The surface this antibody Fv covers is a largely helical face of the carrier domain of atnA, a nonribosomal peptide synthetase from Emericella nidulans, together with nearby loops and the chain's C-terminal end. All complex structures here are predictions, and effects on binding are judged from them, not measured.

Target: EPVTETEKAVASLWSQVLKIPYESFGLNDNFFRLGGDSISAMKLSAAARSTGMSLTVAKIFGHPTLEAMSQIAVELS

Starting binder: VH: DVQLQESGPGLVKPSQSLSLTCTVTGYSITSLGLKNWIRQFPGNKLEWMGYIGFQGSISYNPSLKSRISITRDTSKNQFFLQLNSVTTEDTATYYCAILGAPFSYWGQGTLVTVSA VL: DIVLTQSPTIMSVSPGEKVTLTCSASSSVNTYYLYWYQQKPGSSPKVWIYSTSNLASGVPARFSGSGSGTSYSLTISSMEAEDAASYFCLQDDQKPFTFGGGTKLELK

Computed backbone of the complex, before any changes:
Amino acid sequence: EPVTETEKAVASLWSQVLKIPYESFGLNDNFFRLGGDSISAMKLSAAARSTGMSLTVAKIFGHPTLEAMSQIAVELS
Amino acid sequence: DVQLQESGPGLVKPSQSLSLTCTVTGYSITSLGLKNWIRQFPGNKLEWMGYIGFQGSISYNPSLKSRISITRDTSKNQFFLQLNSVTTEDTATYYCAILGAPFSYWGQGTLVTVSA
Amino acid sequence: DIVLTQSPTIMSVSPGEKVTLTCSASSSVNTYYLYWYQQKPGSSPKVWIYSTSNLASGVPARFSGSGSGTSYSLTISSMEAEDAASYFCLQDDQKPFTFGGGTKLELK
């Protein structure tokens, strides 16, 4: 279950990009296991940036769980 | 139901400051989305003025230099625009908007006229 | 600053005709950060197309977007009366974020 504001924010983006319910996954789930691919990773990166969060494609591949990805996501300055 | 509403004086004298409030209901300003101020001049040209982010980081259009200040009050779910030393060139419809493609939430806009 | 240029300023189109609106950038824009907004008189702008080619929710399938680098377009396969509006491109690839000057699309 997402707890921090960053975890909730990243979870919202996953739900939007993967088109799955916000409540259907948790912190230990893997973006790519839930149907993500390189195209959806690029969409996630762009969606994150457009909503004020810096999350690069390289970071998405390197930190594919919701928990790990949330730890490396930062507010866009 | 997300609603944004701009409020503030519609008439401002040159050299004074323009101050606007964006009141947001149905969406937390600490949630995702860039909290933007955007103005539309007579003739319909749109200009991005700046934003405040979901954790309070700020970015301004360099064309507005040190005249602009964007702040927020998270307890009232409001964010604010202050534009100093206005001239008639600052006459425009001012919008607040929470943006993050694919979503966009806009206020209805408020006309601010700068006139002696 | 990236300058986005839209021409013509006004375009009149008959019902059923294909419409192509163009947006030229002064330097390259990443396709993920190019948008189209629709604005009707008396209303605020609404996102219409995001990331060059993705239709916002509720946008009719007759709309499409394409482009890369410095050249982008919005296409309506068959003009409908409800499509009469002003259309603006926006880039948020580089700050300051900039809008095109807009094209007013009118029904002939």

Numbering is sequential along each chain. H: and L: mark the binder's heavy and light chains, and unprefixed residues belong to the target. Each candidate is compared with the template, the best design so far.

## H:L32A/G53Y and L:Y32W

What happens when H:L32A/G53Y and L:Y32W resize side chains in CDR-H1, CDR-H2 and CDR-L1? Predicted binding is far weaker, and no reliable pose emerges. In the template, H:Leu32 rests against Ala9, Leu13, Thr51 and Met53, H:Gly53 grazes Glu75, and L:Tyr32 covers Met42 and Ala46. Lost hydrophobic packing or added crowding could each be responsible.

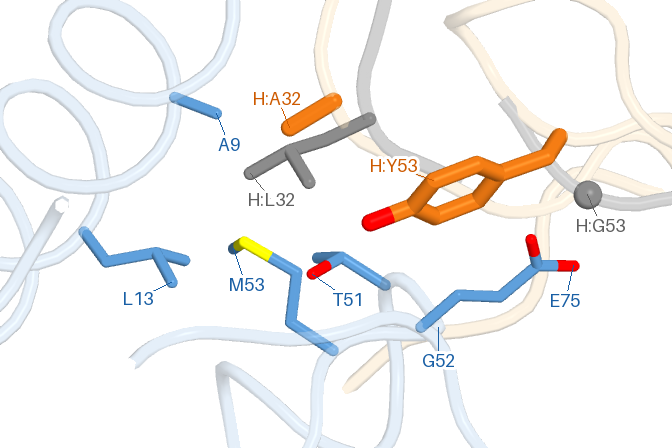
H:L32A/G53Y near Ala9, Leu13, Thr51, Met53 and Glu75, with old side chains gray, new ones orange and target residues blue. Only one of the repeated predictions is pictured each time, with dashes for its possible hydrogen bonds; the text follows the consensus of the predictions, so the two can differ.

## H:A101Y and L:N54D

How does the pair H:A101Y and L:N54D fare? It comes out ahead in the prediction and becomes the template. In CDR-H3, H:Ala101 hardly reached the target, whereas tyrosine packs against Gln16 and Ala47 and hydrogen-bonds to Thr51 through its backbone. In CDR-L2, H-bonding asparagine had no steady partner, while L:Asp54 forms a salt bridge with Lys43. Better filling and complementary charge may both contribute.

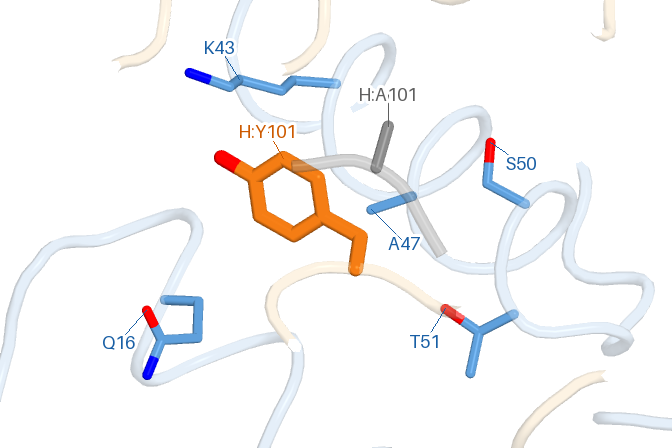
H:A101Y with Gln16, Lys43, Ala47, Ser50 and Thr51.

## H:G33P/F54L/S57E

Can the heavy chain accept H:G33P/F54L/S57E? The combination is predicted to be severely deleterious, leaving no dependable pose. H:Gly33 shared a backbone hydrogen bond with Thr51, H:Phe54 lay against Gly52, Met53 and Glu75, and H:Ser57 hydrogen-bonded to Glu75 and Leu76. Proline lacks a backbone NH, and glutamate might repel Glu75, but neither explanation is tested alone.

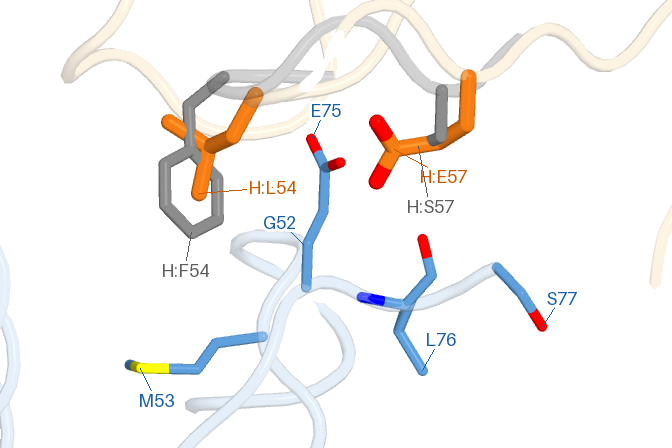
H:F54L/S57E, overlaid on the template's pose, near Gly52, Met53, Glu75 and Leu76.

## H:G53K

What does H:G53K do in CDR-H2? Predicted binding is reduced, so glycine stays. The lysine reaches much further, touching Gly52, Glu75 and Leu76 and hydrogen-bonding to the Leu76 backbone. However, H:Phe54 loses its hydrogen bond to Glu75, and H:Ser57 its bond to Leu76. A side chain here seems to gain contacts at its neighbors' expense.

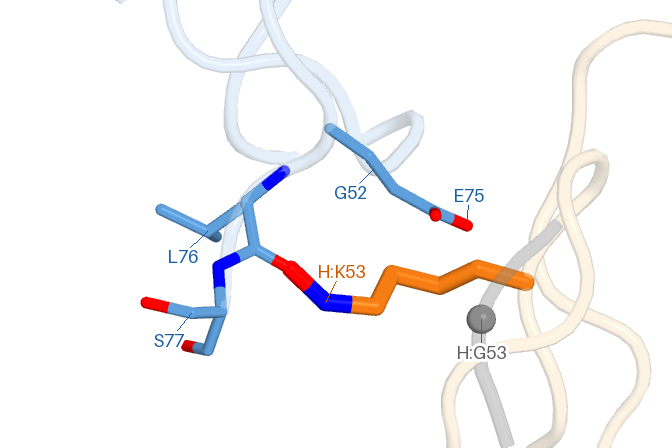
H:G53K with Gly52, Glu75, Leu76 and Ser77.

## H:L34I/G53D and L:Y32F

What about H:L34I/G53D with L:Y32F? This candidate falls far behind in the prediction and cannot be placed reliably. H:Leu34 had packed against Thr51 and Gly52, and L:Tyr32 against Met42, Lys43 and Ala46. Those substitutions are conservative, so the aspartate introduced near acidic Glu75 is a natural suspect, though an unproven one.

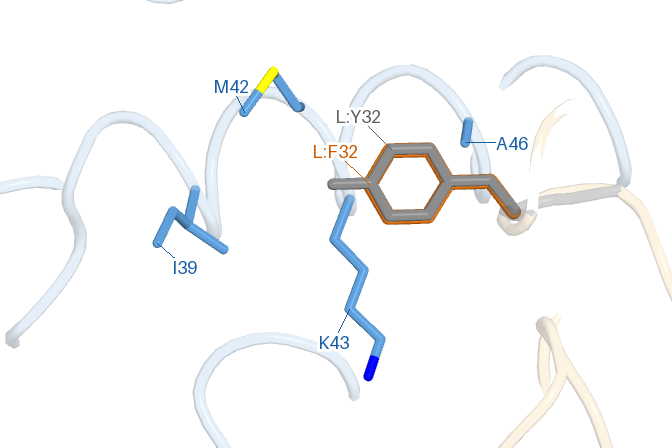
L:Y32F, overlaid on the template's pose, near Ile39, Met42, Lys43 and Ala46.

## H:G100K

Does H:G100K in CDR-H3 make a difference? Predicted binding is essentially unchanged, and the mutation is not kept. Glycine only brushed Ser50 and Thr51, while lysine packs against Thr51 and hydrogen-bonds to Ser12. Other contacts appear too, including a salt bridge from L:Asp93 to Arg49. There is apparently room here, but the contacts do not explain why nothing is gained.

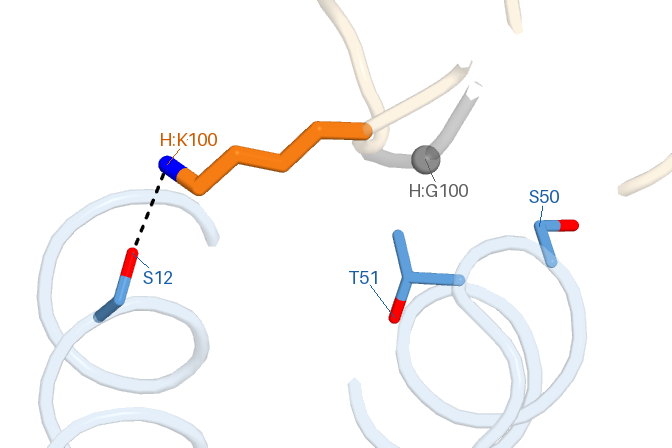
H:G100K with Ser12, Ser50 and Thr51.

## H:L32F/S57A/G100Y

Where does H:L32F/S57A/G100Y lead? Predicted binding is improved, and this becomes the template. H:Phe32 keeps leucine's contacts with Ala9 and Met53, trading Thr51 for Glu5 and Thr6. H:Tyr100 covers Ala9 and Thr51, where glycine offered little. H:Ala57 gives up the bond to Leu76 but holds Glu75 through packing and a backbone hydrogen bond. Elsewhere, H:Phe103 settles against Gln16 and L:Tyr33 hydrogen-bonds to Arg49. Flat rings plausibly suit a patch of small side chains, though the credit belongs to the set.

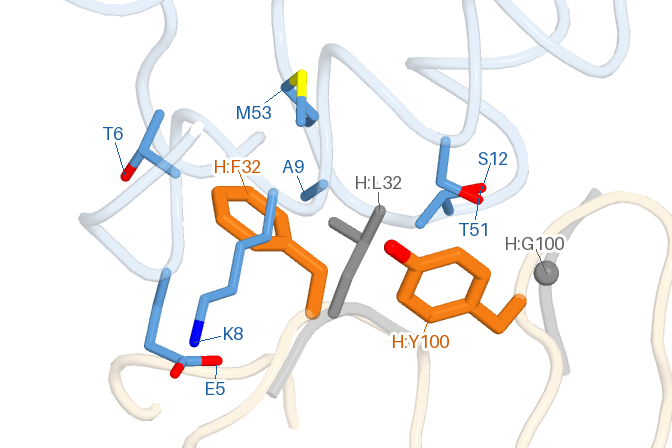
H:L32F/G100Y with Glu5, Thr6, Ala9, Ser12, Thr51 and Met53.

## H:F103Y

How much does the added hydroxyl of H:F103Y matter in CDR-H3? Predicted binding is much weaker, so phenylalanine remains. It packed against Gln16, which tyrosine scarcely reaches. L:Lys95 gains a bond to the Ser77 backbone, but H:Leu34 leaves Thr51, H:Tyr100 leaves Ala9, and L:Tyr33 loses its hydrogen bond to Arg49. Such scattered losses suggest that accommodating the hydroxyl shifts the whole interface.

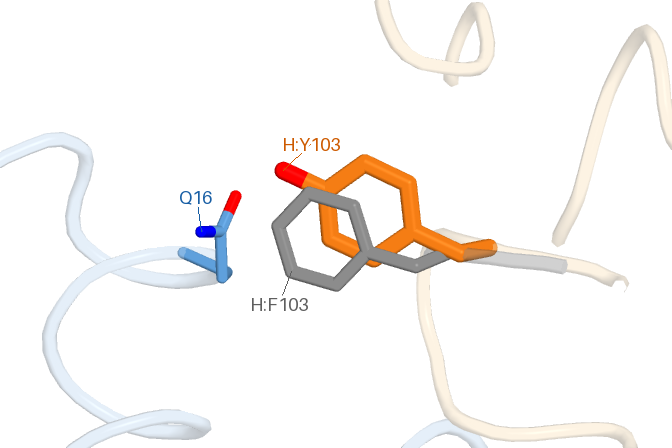
H:F103Y beside Gln16.

## H:Y101N

What follows from H:Y101N, which swaps a ring for a small amide? The mutation is predicted to be strongly deleterious and is dropped. H:Tyr101 now spans Leu13, Ala47 and Ser50, with a backbone bond to Thr51, and asparagine retains only Ser50. The salt bridges to Lys43 and Arg49 also vanish, as does H:Phe103's packing on Gln16. A large ring here probably anchors the surrounding loops.

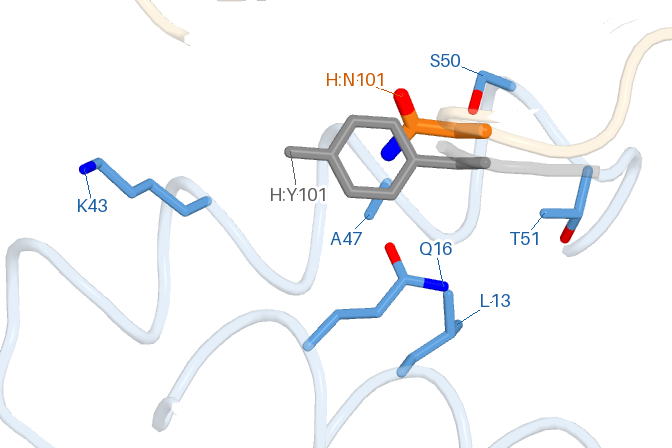
H:Y101N with Leu13, Gln16, Ala47, Ser50 and Thr51.

## H:S31D/A57G and L:Y33R

How does the target respond to H:S31D/A57G and L:Y33R? The candidate comes out well behind in the prediction. H:Asp31 puts negative charge near Glu5, which serine only skimmed. L:Arg33 keeps tyrosine's packing on Ala46 and Arg49 and bonds to the Ala46 backbone, but places positive charge beside Arg49. H:Gly57 keeps its backbone bond to Glu75 without alanine's packing, and H:Leu34 and H:Tyr101 lose contacts with Thr51. Like-charge repulsion is a likely contributor.

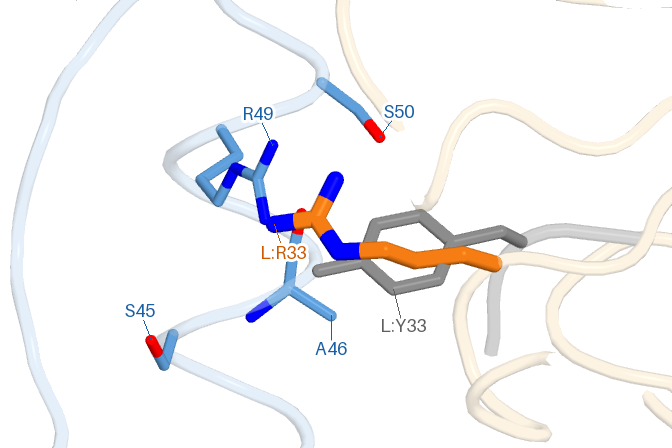
L:Y33R with Ser45, Ala46, Arg49 and Ser50.

## H:F54S

What is the effect of shrinking a CDR-H2 side chain with H:F54S? Predicted binding is stronger, giving a new template. Phenylalanine packed against Glu75 and bonded to it through the backbone, while serine makes only glancing contact. H:Gly56 also loses its bond to Glu75. Yet H:Phe32 gains Gly52 and Val74, suggesting that removing one ring lets another seat more fully.

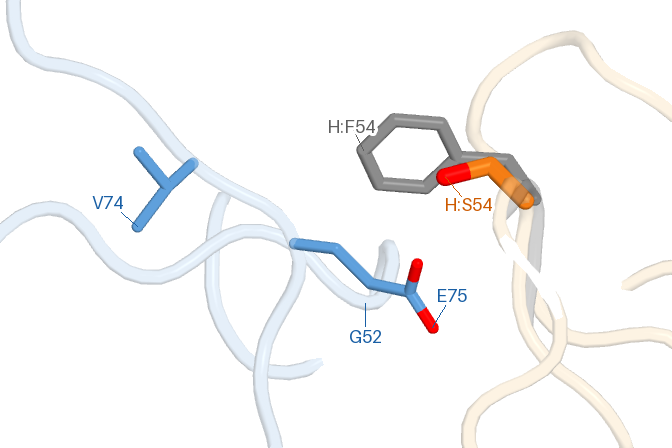
H:F54S with Gly52, Val74 and Glu75.

## H:F32Q and L:S51Y

Is there room for H:F32Q with L:S51Y? Predicted binding is sharply reduced, with no trustworthy pose. H:Phe32 had covered Thr6, Ala9, Gly52, Met53 and Val74, a mostly nonpolar patch that glutamine should suit poorly. In CDR-L2, tyrosine also adds bulk where L:Ser51 just reached Lys43. The two effects cannot be separated.

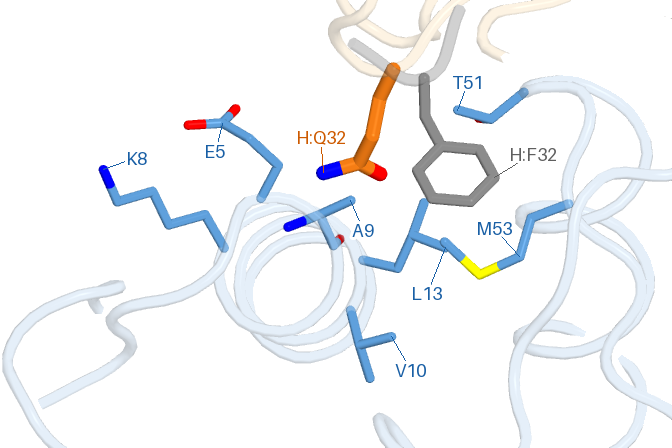
H:F32Q, overlaid on the template's pose, near Glu5, Ala9, Leu13, Thr51 and Met53.

## H:G53K and L:Y32G/Y33E

What if H:G53K is combined with L:Y32G/Y33E? The candidate lands far behind in the prediction, without a credible pose. Glutamate could in principle pair with Arg49, but the CDR-L1 tyrosines that covered Met42, Lys43, Ala46 and Arg49 are gone. Their loss may compound the cost already seen for lysine in place of H:Gly53.

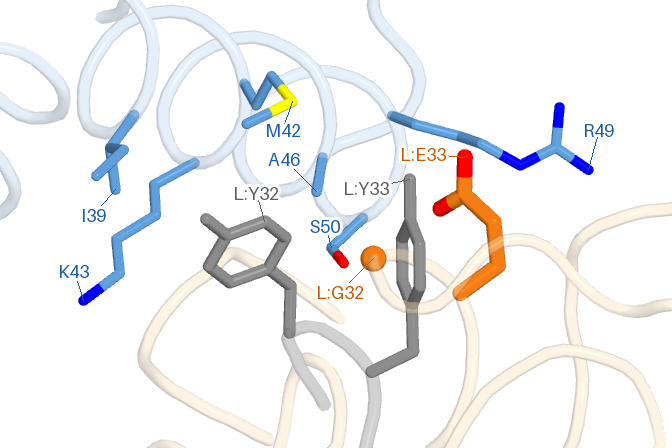
L:Y32G/Y33E with Met42, Lys43, Ala46 and Arg49.

## H:F32M/S54N/Y101W

How does H:F32M/S54N/Y101W compare? Predicted binding is weaker, and the template stands. H:Met32 retains only Ala9 and Met53 from phenylalanine's patch. H:Asn54 gains a backbone bond to Glu75 as H:Ala57 loses its own. H:Trp101 exchanges Leu13 for Gln16, Val17 and Lys43, while L:Asp54 loses a salt bridge that the template makes with Lys19. The reduced packing by H:Met32 is one plausible cause.

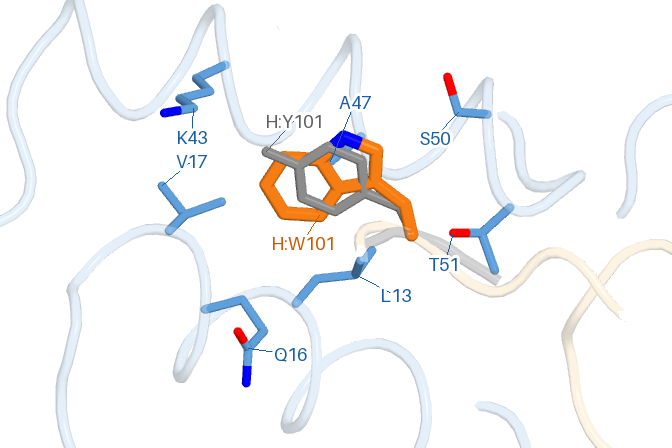
H:Y101W with Leu13, Gln16, Val17, Lys43, Ala47, Ser50 and Thr51.

## H:Y100D

What happens when H:Y100D replaces a ring with an acid? It is predicted to be neutral, and tyrosine stays. Packing against Ala9, Ser12 and Thr51 gives way to a hydrogen bond with Thr51. H:Tyr101 loses its Leu13 contact and Thr51 bond, but H:Gly33 bonds to Thr51, and H:Ser54 and H:Gly56 to Glu75. These exchanges seem to cancel, consistent with the earlier tolerance for lysine.

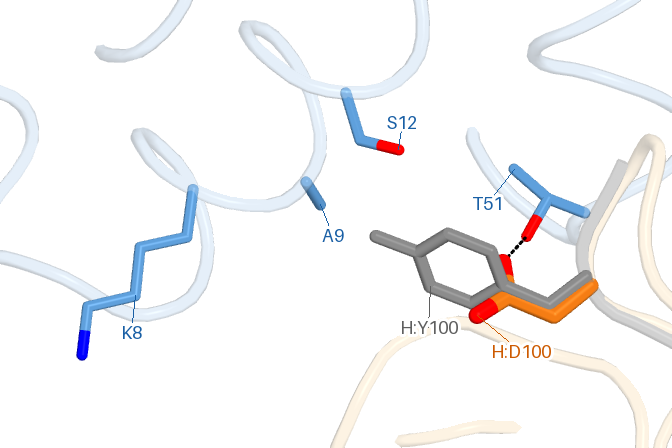
H:Y100D with Lys8, Ala9, Ser12 and Thr51.

## H:Y101W

What does H:Y101W do alone? Predicted binding is about the same, so the template is retained. Like tyrosine, tryptophan covers Ala47 and Ser50 and keeps the backbone bond to Thr51, though it trades Leu13 for Gln16, Val17 and Lys43. Either large ring appears to serve, which points to H:F32M, H:S54N or their combination with tryptophan as the source of the earlier decline.

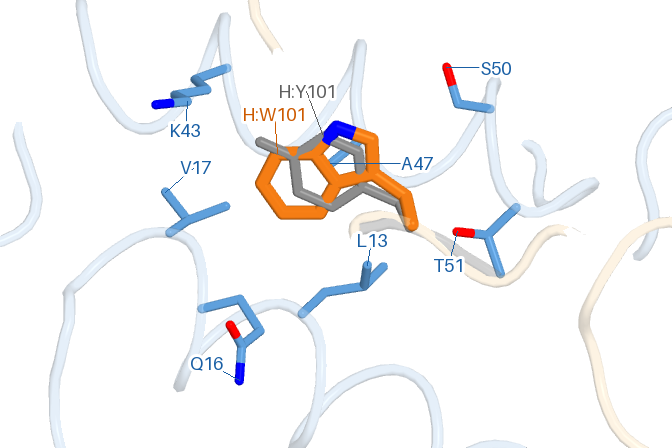
H:Y101W with Leu13, Gln16, Val17, Lys43, Ala47, Ser50 and Thr51.

## H:F32Y/G33E

Can CDR-H1 accommodate H:F32Y/G33E? Predicted binding is far weaker, and the complex has no reliable arrangement. Tyrosine brings a hydroxyl to H:Phe32's largely nonpolar patch. Glutamate adds bulk and charge where H:Gly33 comes close enough to Thr51 for their backbones to hydrogen-bond. Either could be disruptive.

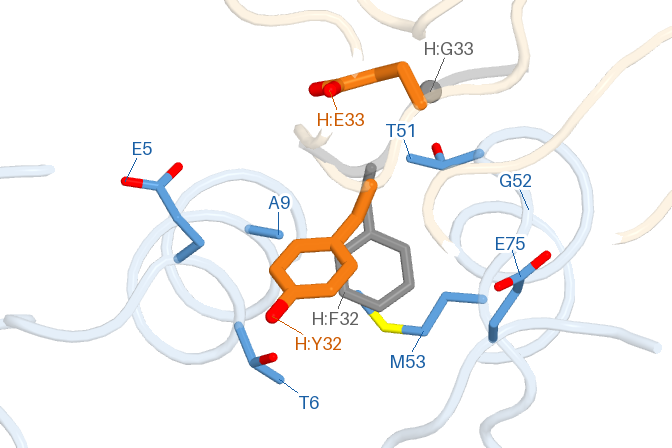
H:F32Y/G33E, overlaid on the template's pose, near Thr6, Ala9, Thr51, Gly52 and Met53.

## What this target wants

The best design carries H:L32F/F54S/S57A/G100Y/A101Y and L:N54D. Its interface is confidently modelled, and its predicted binding is much stronger than that of the starting binder.

Final binder: VH: DVQLQESGPGLVKPSQSLSLTCTVTGYSITSFGLKNWIRQFPGNKLEWMGYIGSQGAISYNPSLKSRISITRDTSKNQFFLQLNSVTTEDTATYYCAILYYPFSYWGQGTLVTVSA VL: DIVLTQSPTIMSVSPGEKVTLTCSASSSVNTYYLYWYQQKPGSSPKVWIYSTSDLASGVPARFSGSGSGTSYSLTISSMEAEDAASYFCLQDDQKPFTFGGGTKLELK

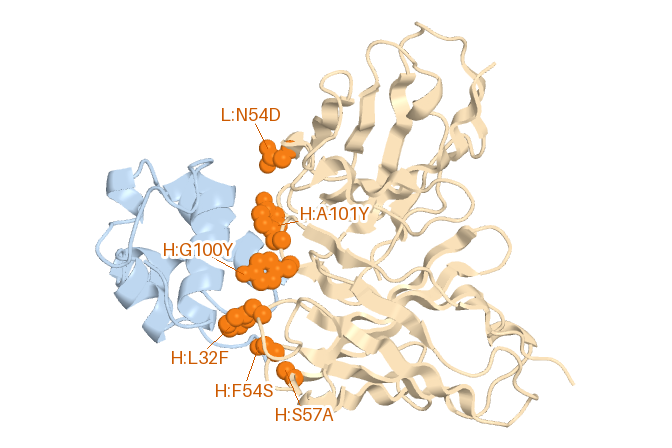
The final complex, with the target pale blue, the binder pale orange and side chains that differ from the start as orange spheres.

The predictions favor aromatic cover across the helical face: tyrosine or tryptophan at H:101 over Ala47 and Ser50, and phenylalanine at H:103 against Gln16. The best design also places H:Phe32 over Ala9, Met53 and Val74, with L:Tyr32 and L:Tyr33 along Met42, Ala46 and Arg49, although these positions change only alongside others. H:100 is permissive, accepting quite different side chains.

Near Thr51 and Glu75, the models favor small residues and close backbone contact, with H:Gly33, H:Gly53, H:Ser54 and H:Ala57. The target's basic residues find acidic partners, L:Asp54 for Lys19 and Lys43 and L:Asp93 for Arg49.

The clearest predicted liabilities are asparagine at H:101, tyrosine at H:103 and lysine at H:53. Combined mutations also argue, less firmly, against replacing H:Gly33, removing the CDR-L1 rings, or setting like charges beside Glu5, Arg49 or Glu75.